Designing a Minibinder for the PH Domain of Ras GTPase-Activating Protein 1

Our target is the pleckstrin homology (PH) domain of bovine Ras GTPase-activating protein 1. The site is a stretch of beta strands with their adjoining loops, and the binder is a helical protein of 92 residues.

The target sequence is: NIVKKGYLLKKGKGKRWKNLYFILEGSDAQLIYFESEKRATKPKGLIDLSVCSVYVVHDSLFGRPNCFQIVVQHFSEEHYIFYFAGETPEQAEDWMKGLQAFCN

The starting binder is: SEEELKEELLELARRLFRLEKRLDEEDPEELLEEAKEEVKEVRREFKKVIKRLPPSSPLRKEYERKFKRSFRFYDNYIQYLEEALEAEEAEN

Predicted structure:
């Protein structure tokens, strides 16, 4: 059950932002991502949204607008944070709304 | 004591947390066999630790739920990677 799909910038190591292809899968509350739409048979990563929260990120943190984060509340008592950015405010807002529907 | 058993469970959870970080930061296909072995080992150790807690313990119930969900996530992730590799091999 694919709820949403498309490109989104994801922060990599250091200061790099990667344009990756994401599929929001509603049945398992999962965000699956790939290097590109052409490589959508070879997943690069998977995020379990059911243990996550989604928050807006202020522009000043990375010097870039339209940022948000997914915070993984791992049961090890550690936190892991994924950072994303939309090309436009509308894209970022649309992704956040879609993701929040499956977050705890 | 329950506190000592909780700390053992948390260390196993930290092993899974480190695996999640590696899967994000490295090439998951190159990690596949290591990931399968690590999940298998953590699952085995979890069974040893959890049964030392009373069946009625709220701590036991809490960690059984948390580990069950985590193992399901990794089983699914590993399955995706295996299917991707099988499709790639059939292509070649």
């Amino acid at each position: 059950n694919i709820v949403k799909k498309g490109y989104l910038l994801k922060k990599g190591k250091g200061k790099r932002w990667k344009n990756l292809y994401f599929i929001l899968e509603g049945s398992d509350a999962q965000l699956i991502y790939f290097e590109s739409e052409k490589r959508a048979t070879k997943p690069k990563g998977l995020i379990d949204l059911s243990v996550c929260s989604v928050y807006v990120v202020h522009d000043s943190l990375f010097g870039r607008p339209n940022c948000f984060q997914i915070v993984v509340q791992h049961f090890s008592e550690e936190h892991y944070i994924f950072y994303f950015a939309g090309e436009t405010p509308e894209q970022a807002e649309d992704w956040m709304k879609g993701l929040q529907a499956f977050c705890n | 004591s329950e506190e000592e058993l909780k700390e053992e469970l948390l260390e196993l959870a930290r092993r899974l947390f480190r695996l999640e970080k590696r899967l994000d930061e490295e090439d998951p296909e190159e990690l596949l066999e290591e990931a399968k072995e690590e999940v298998k080992e953590v699952r085995r150790e979890f069974k040893k630790v959890i049964k030392r807690l009373p069946p009625s313990s709220p701590l036991r119930k809490e960690y059984e739920r948390k580990f069950k969900r985590s193992f399901r996530f990794y089983d699914n992730y590993i399955q995706y990677l295996e299917e991707a590799l099988e499709a790639e091999e059939a292509e070649n």

Every structure and every effect on binding described here is computed, not measured.

At the start, the binder's first helix lies along target residues H74 to F82. Its third helix runs from the target's F75, across the strand carrying G45, L46 and D48, to K42. Each trial makes a replacement in the best design so far, which we call the reference.

Suppose E88→L is introduced into the binder. What happens to its binding? Probably little change at all, according to the prediction. E88, on the third helix, forms a salt bridge with the target's K42, whereas uncharged leucine only grazes that lysine. The bridge from binder R69 to target D48 also goes, so neither seems essential here. We keep the starting design.

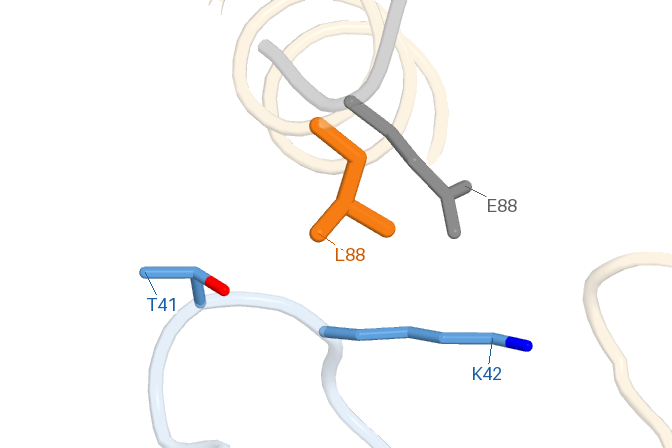
E88→L beside target T41 and K42, with the old side chain in gray, the new one in orange and target residues in blue. Only one of the repeated predictions is pictured each time, with dashes for its possible hydrogen bonds; the text goes by what most predictions agree on, which may be fewer bonds.

What is the effect of P28→E on binding? Neutral, as predicted. This proline on the second helix skims the target's K44. Glutamate could in principle pair with a lysine, but it only brushes target K42, P43 and K44, and the reference stands.

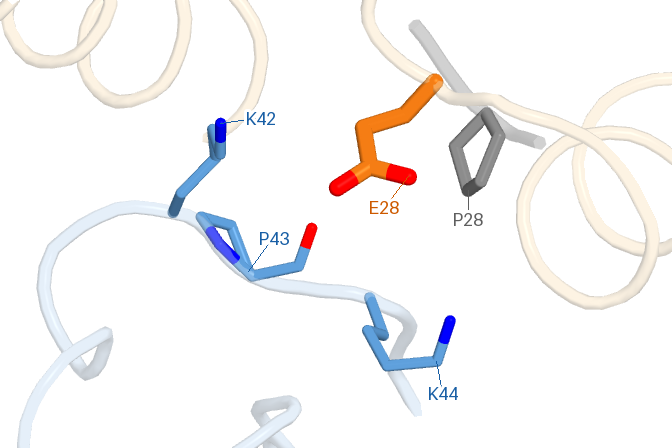
P28→E with target K42, P43 and K44.

Can you predict the outcome of binder Y80→F on complex formation? It is predicted to be essentially unaffected. The tyrosine, on the third helix, rests against target I32 and P43. Phenylalanine, which keeps the ring without the hydroxyl, stays against P43, and that appears sufficient in this design. The reference keeps its tyrosine.

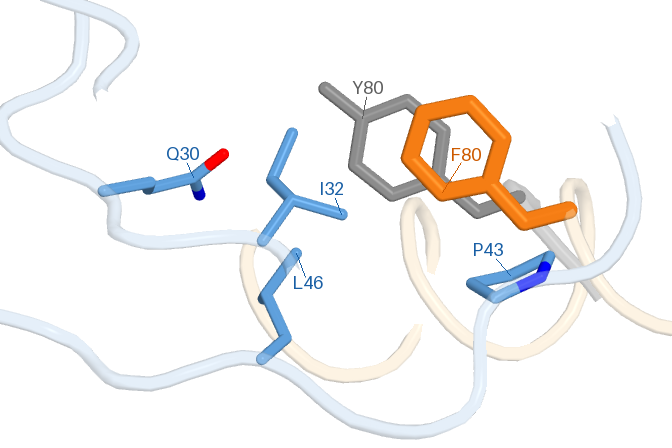
Binder Y80→F with target Q30, I32, P43 and L46.

Suppose we introduce A13→G. What happens to binding? It is expected to improve. Alanine on the first helix sits against target F75 and S76, while glycine hardly reaches F75. Binder L10 also leaves S76, but binder E20 gains a hydrogen bond to target H74. Glycine usually costs a helix some stability, yet removing the methyl group may let this one settle better against the target's loop. G13 is carried forward in the new reference.

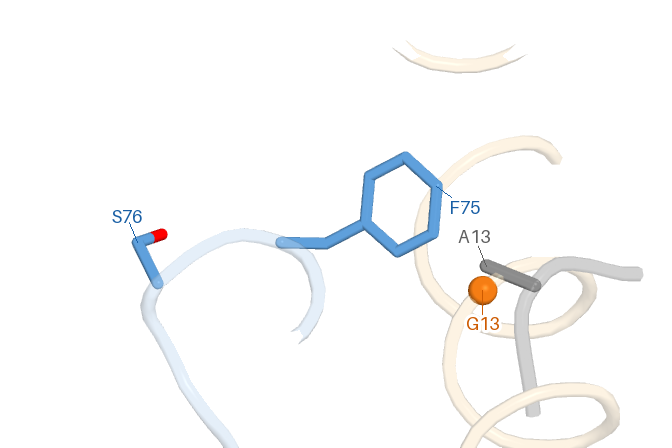
A13→G with target F75 and S76.

What is the effect of Y74→Q on binding? The prediction is strongly negative. This third-helix tyrosine only brushes target H74, and glutamine finds no lasting partner on the target. Binder Y63 gains contact with target F75, while the E20 hydrogen bond disappears. These contacts hardly explain so large a drop; perhaps the ring supports the binder's own fold.

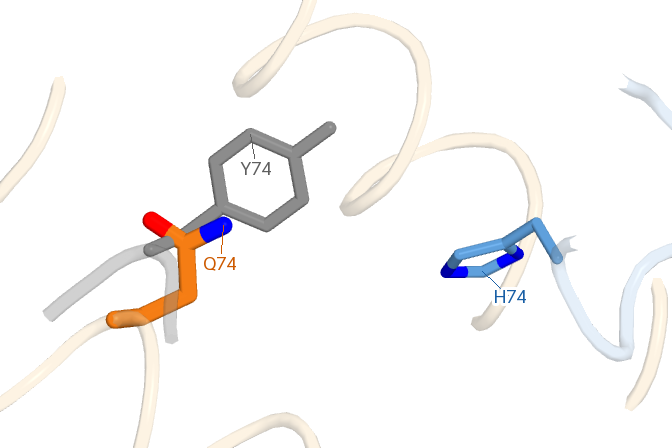
Binder Y74→Q with target H74.

How does binder Y80→N bear on complex formation? It is predicted to be heavily disfavoured. In the current reference, the tyrosine lies against target P43 and L46. With asparagine, the binder cannot be placed reliably, so we have no new contacts to read. A short polar amide is plausibly a poor cover for this nonpolar patch.

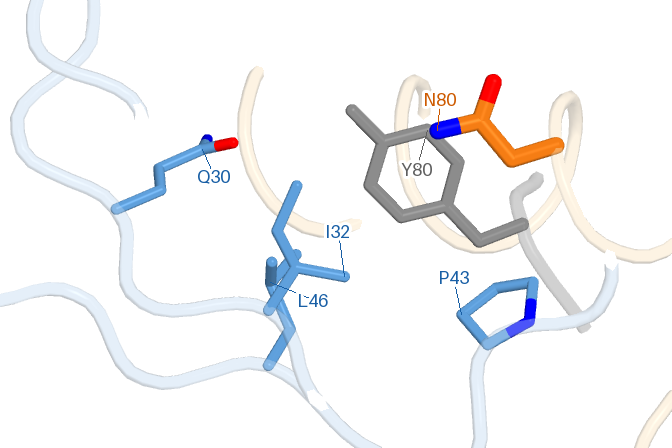
Binder Y80→N with target Q30, I32, P43 and L46.

Suppose the replacement is Y77→H. What becomes of binding? It is predicted to weaken. Y77, on the third helix, covers target G45 and L46, where glycine's lack of a side chain leaves room for a broad ring. The smaller, more polar histidine holds only L46. The E20 hydrogen bond is lost too, and gains elsewhere, including a hydrogen bond from binder E25 to target Y80, apparently do not compensate.

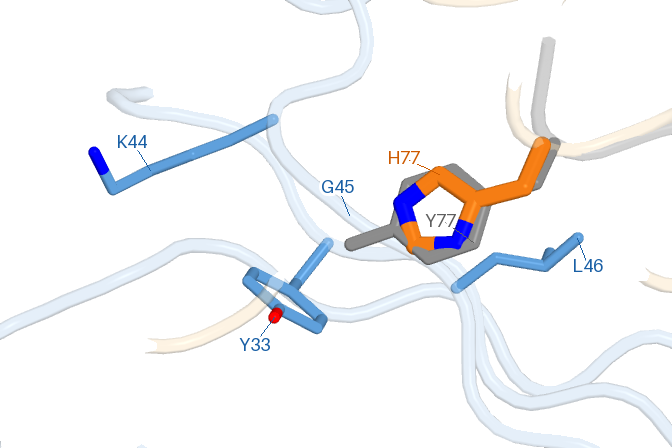
Y77→H with target Y33, K44, G45 and L46.

What does A84→Y do to binding? Negative, by computation. Alanine on the third helix nestles against target K42. Tyrosine keeps that contact and adds a hydrogen bond to target E35, but binder E20 loses its bond to H74. The extra bulk may disturb the fit farther along, so a new hydrogen bond is no guarantee of progress.

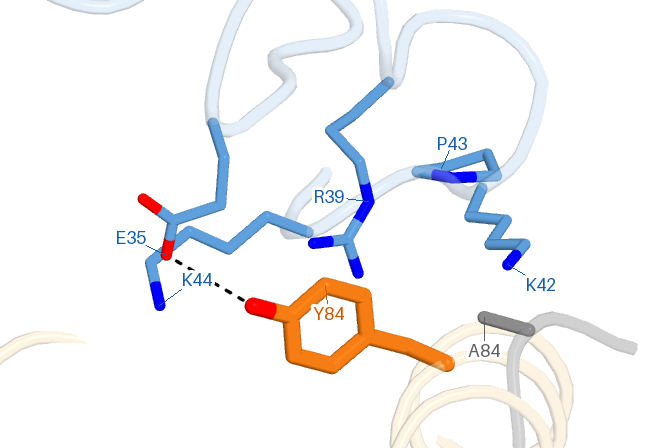
A84→Y with target E35, R39, K42, P43 and K44.

What would you predict for complex formation with Y77→A? It is computed to be strongly disfavoured. The ring over target G45 and L46 shrinks to a methyl group, and no trustworthy bound arrangement emerges. Together with histidine, this suggests that covering the strand helps to seat the binder.

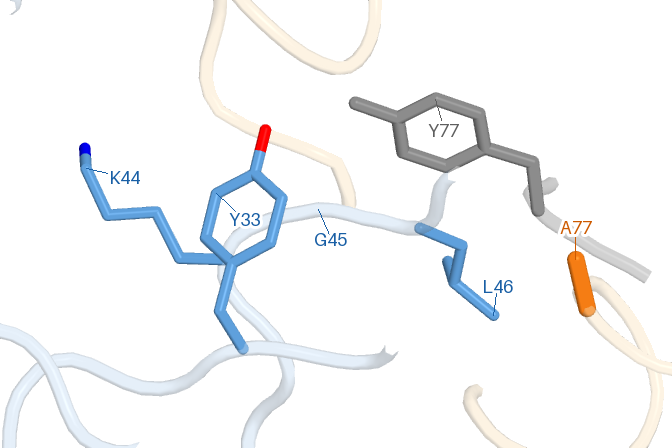
Y77→A with target Y33, K44, G45 and L46.

Suppose binder Y80→F returns, now with G13 in place. What happens? Modelled binding weakens. Phenylalanine retains the tyrosine's contacts with target P43 and L46 and even adds I32, so the contacts do not account for the loss. The same replacement is neutral in the starting design, a reminder that a result may not transfer between backgrounds.

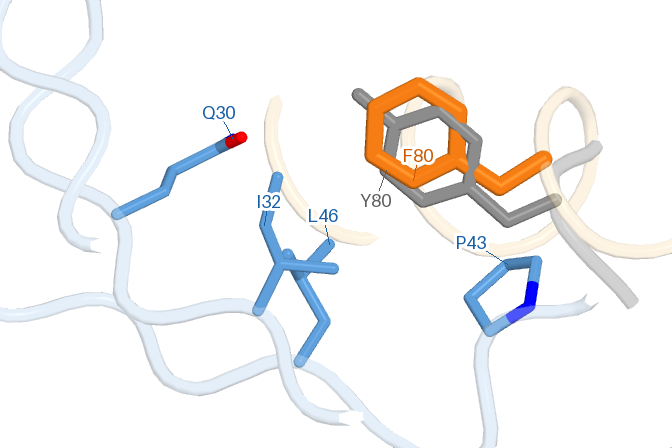
Binder Y80→F with target Q30, I32, P43 and L46.

And the effect of Y77→T on binding? Negative, the prediction says. Threonine touches target L46 but gives up G45, and the E20 hydrogen bond goes. A new salt bridge from binder K21 to target E78 does not rescue it. Threonine is probably too short to stand in for the ring, and its branching near the backbone is unfavourable in a helix.

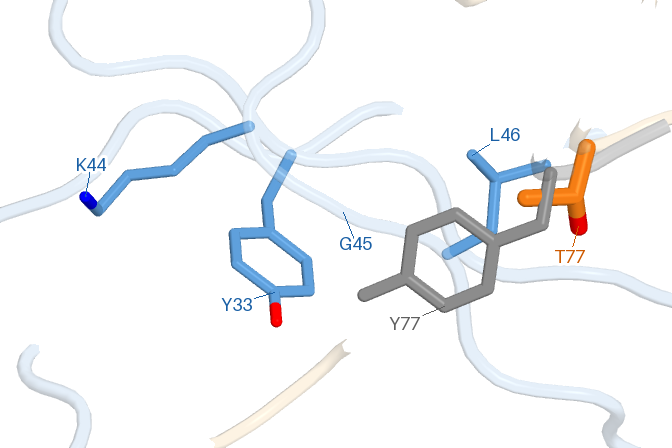
Y77→T with target Y33, K44, G45 and L46.

What outcome do you expect from Y77→I? Complex formation is predicted to be sharply disfavoured. Isoleucine keeps no consistent hold on target G45, L46 or anything else, while the changes elsewhere match those with threonine. Being hydrophobic is evidently not enough. Across the replacements at this position, the likeliest requirement is tyrosine's reach and broad, flat face.

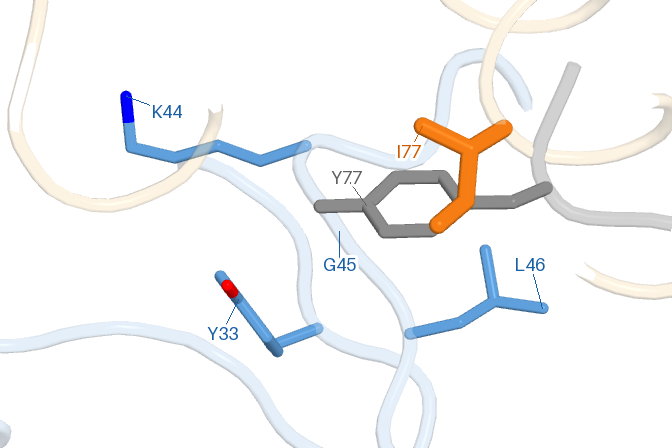
Y77→I with target Y33, K44, G45 and L46.

Suppose we make F17→S. What happens to binding? Little change is expected. F17, on the first helix, lies against target H74, E78, H79 and Y80, whereas serine merely grazes E78. Meanwhile, the binder's Y80 gains a hydrogen bond to target Q30. That may offset some of the loss, though the contacts do not fully explain the tolerance. F17 stays in the reference.

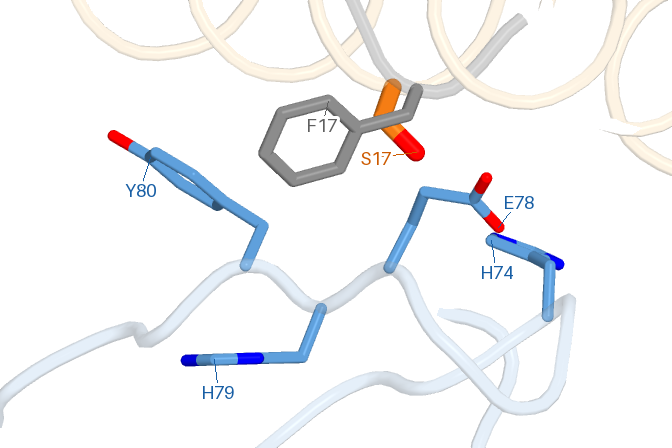
F17→S with target H74, E78, H79 and Y80.

Which word describes the effect of E20→Q on binding? Neutral, as modelled. E20, on the first helix, hydrogen-bonds to target H74 and leans on H74 and F82. Glutamine keeps only F82, while new contacts appear elsewhere, including binder L10 with target F75 and binder F17 with target V72. The bond to H74 can therefore go without evident cost, so we should hesitate to blame earlier setbacks on its loss alone. The reference is unchanged.

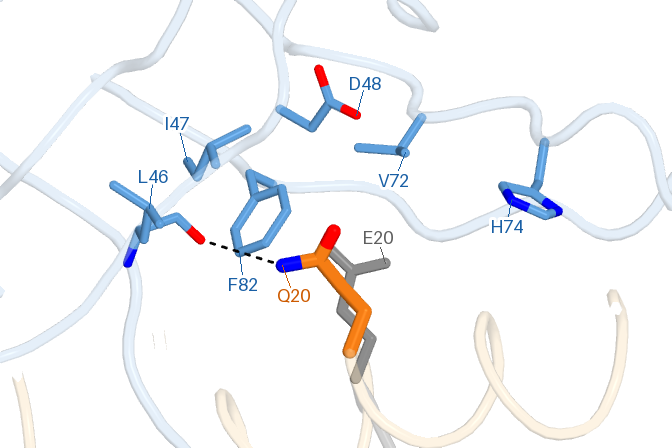
E20→Q with target L46, I47, D48, V72, H74 and F82.

Can you predict what F73→V does to complex formation? It is predicted to be disfavoured. F73, on the third helix, spans target L46, I47 and D48. With valine the binder shifts, and this position meets target D28, Q30 and D48, with a backbone hydrogen bond to Q30. The first helix changes partners too, as F17 leaves target E78 and H79. The large ring seems to keep the binder aligned on the strand.

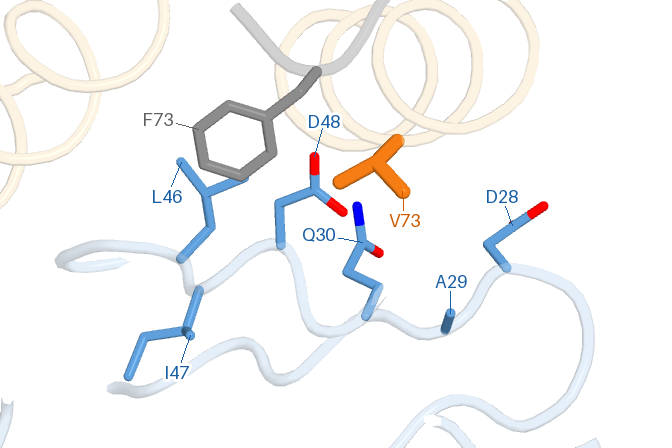
F73→V with target D28, A29, Q30, L46, I47 and D48.

Suppose K66→Y is introduced. What happens to binding? It is predicted to improve greatly. Lysine on the third helix simply rests against target F75. Tyrosine lies against both H74 and F75 and hydrogen-bonds to the target backbone at Q73 and F75. Binder L9 and L10 also gain contact with F75, and L10 regains S76. The ring probably suits the loop's aromatic side chains while the hydroxyl fastens onto its backbone. This design becomes the reference.

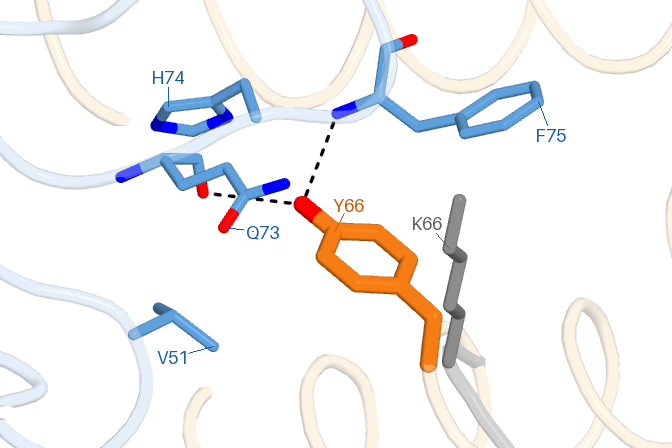
K66→Y with target V51, Q73, H74 and F75.

The best design overall is thus A13→G + K66→Y. It is predicted to be far better than the start, and its interface is modelled with confidence.

Its sequence is: SEEELKEELLELGRRLFRLEKRLDEEDPEELLEEAKEEVKEVRREFKKVIKRLPPSSPLRKEYERYFKRSFRFYDNYIQYLEEALEAEEAEN

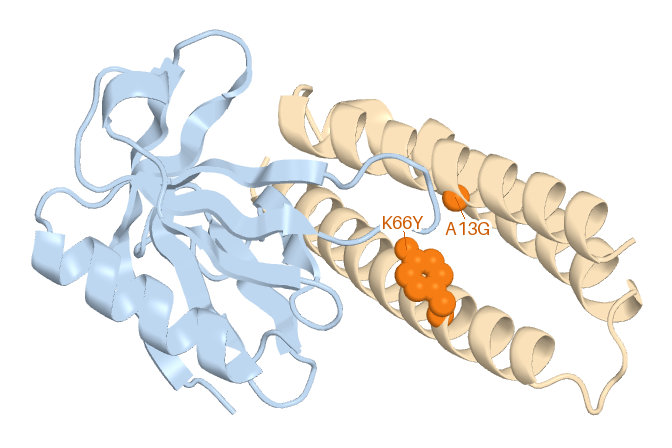
The whole final complex, with the target in pale blue, the binder in pale orange and the replacements A13→G + K66→Y as orange spheres.

So what does this target want from a binder? At its loop from Q73 to S76, the predictions favour a tyrosine at binder position 66, which can both pack and hydrogen-bond to the backbone. Binder L9, L10, Y63 and F67 complete the surroundings of target F75, and glycine is preferred to alanine at position 13. Along the target's stretch from P43 to D48, they favour a row of large aromatic side chains on the binder's third helix: F73, Y77 and Y80. Binder Y74 is worth keeping too, although it scarcely meets the target.

The predictions argue against smaller side chains in that row, whether polar or hydrophobic, and against glutamine at binder position 74, tyrosine at 84, or phenylalanine at 80 once G13 is present. Binder positions 17, 20, 28 and 88 tolerate the replacements tried, with no clear gain. Overall, the predictions favour well-placed aromatic rings on the strand and the loop, and depend much less on any single salt bridge.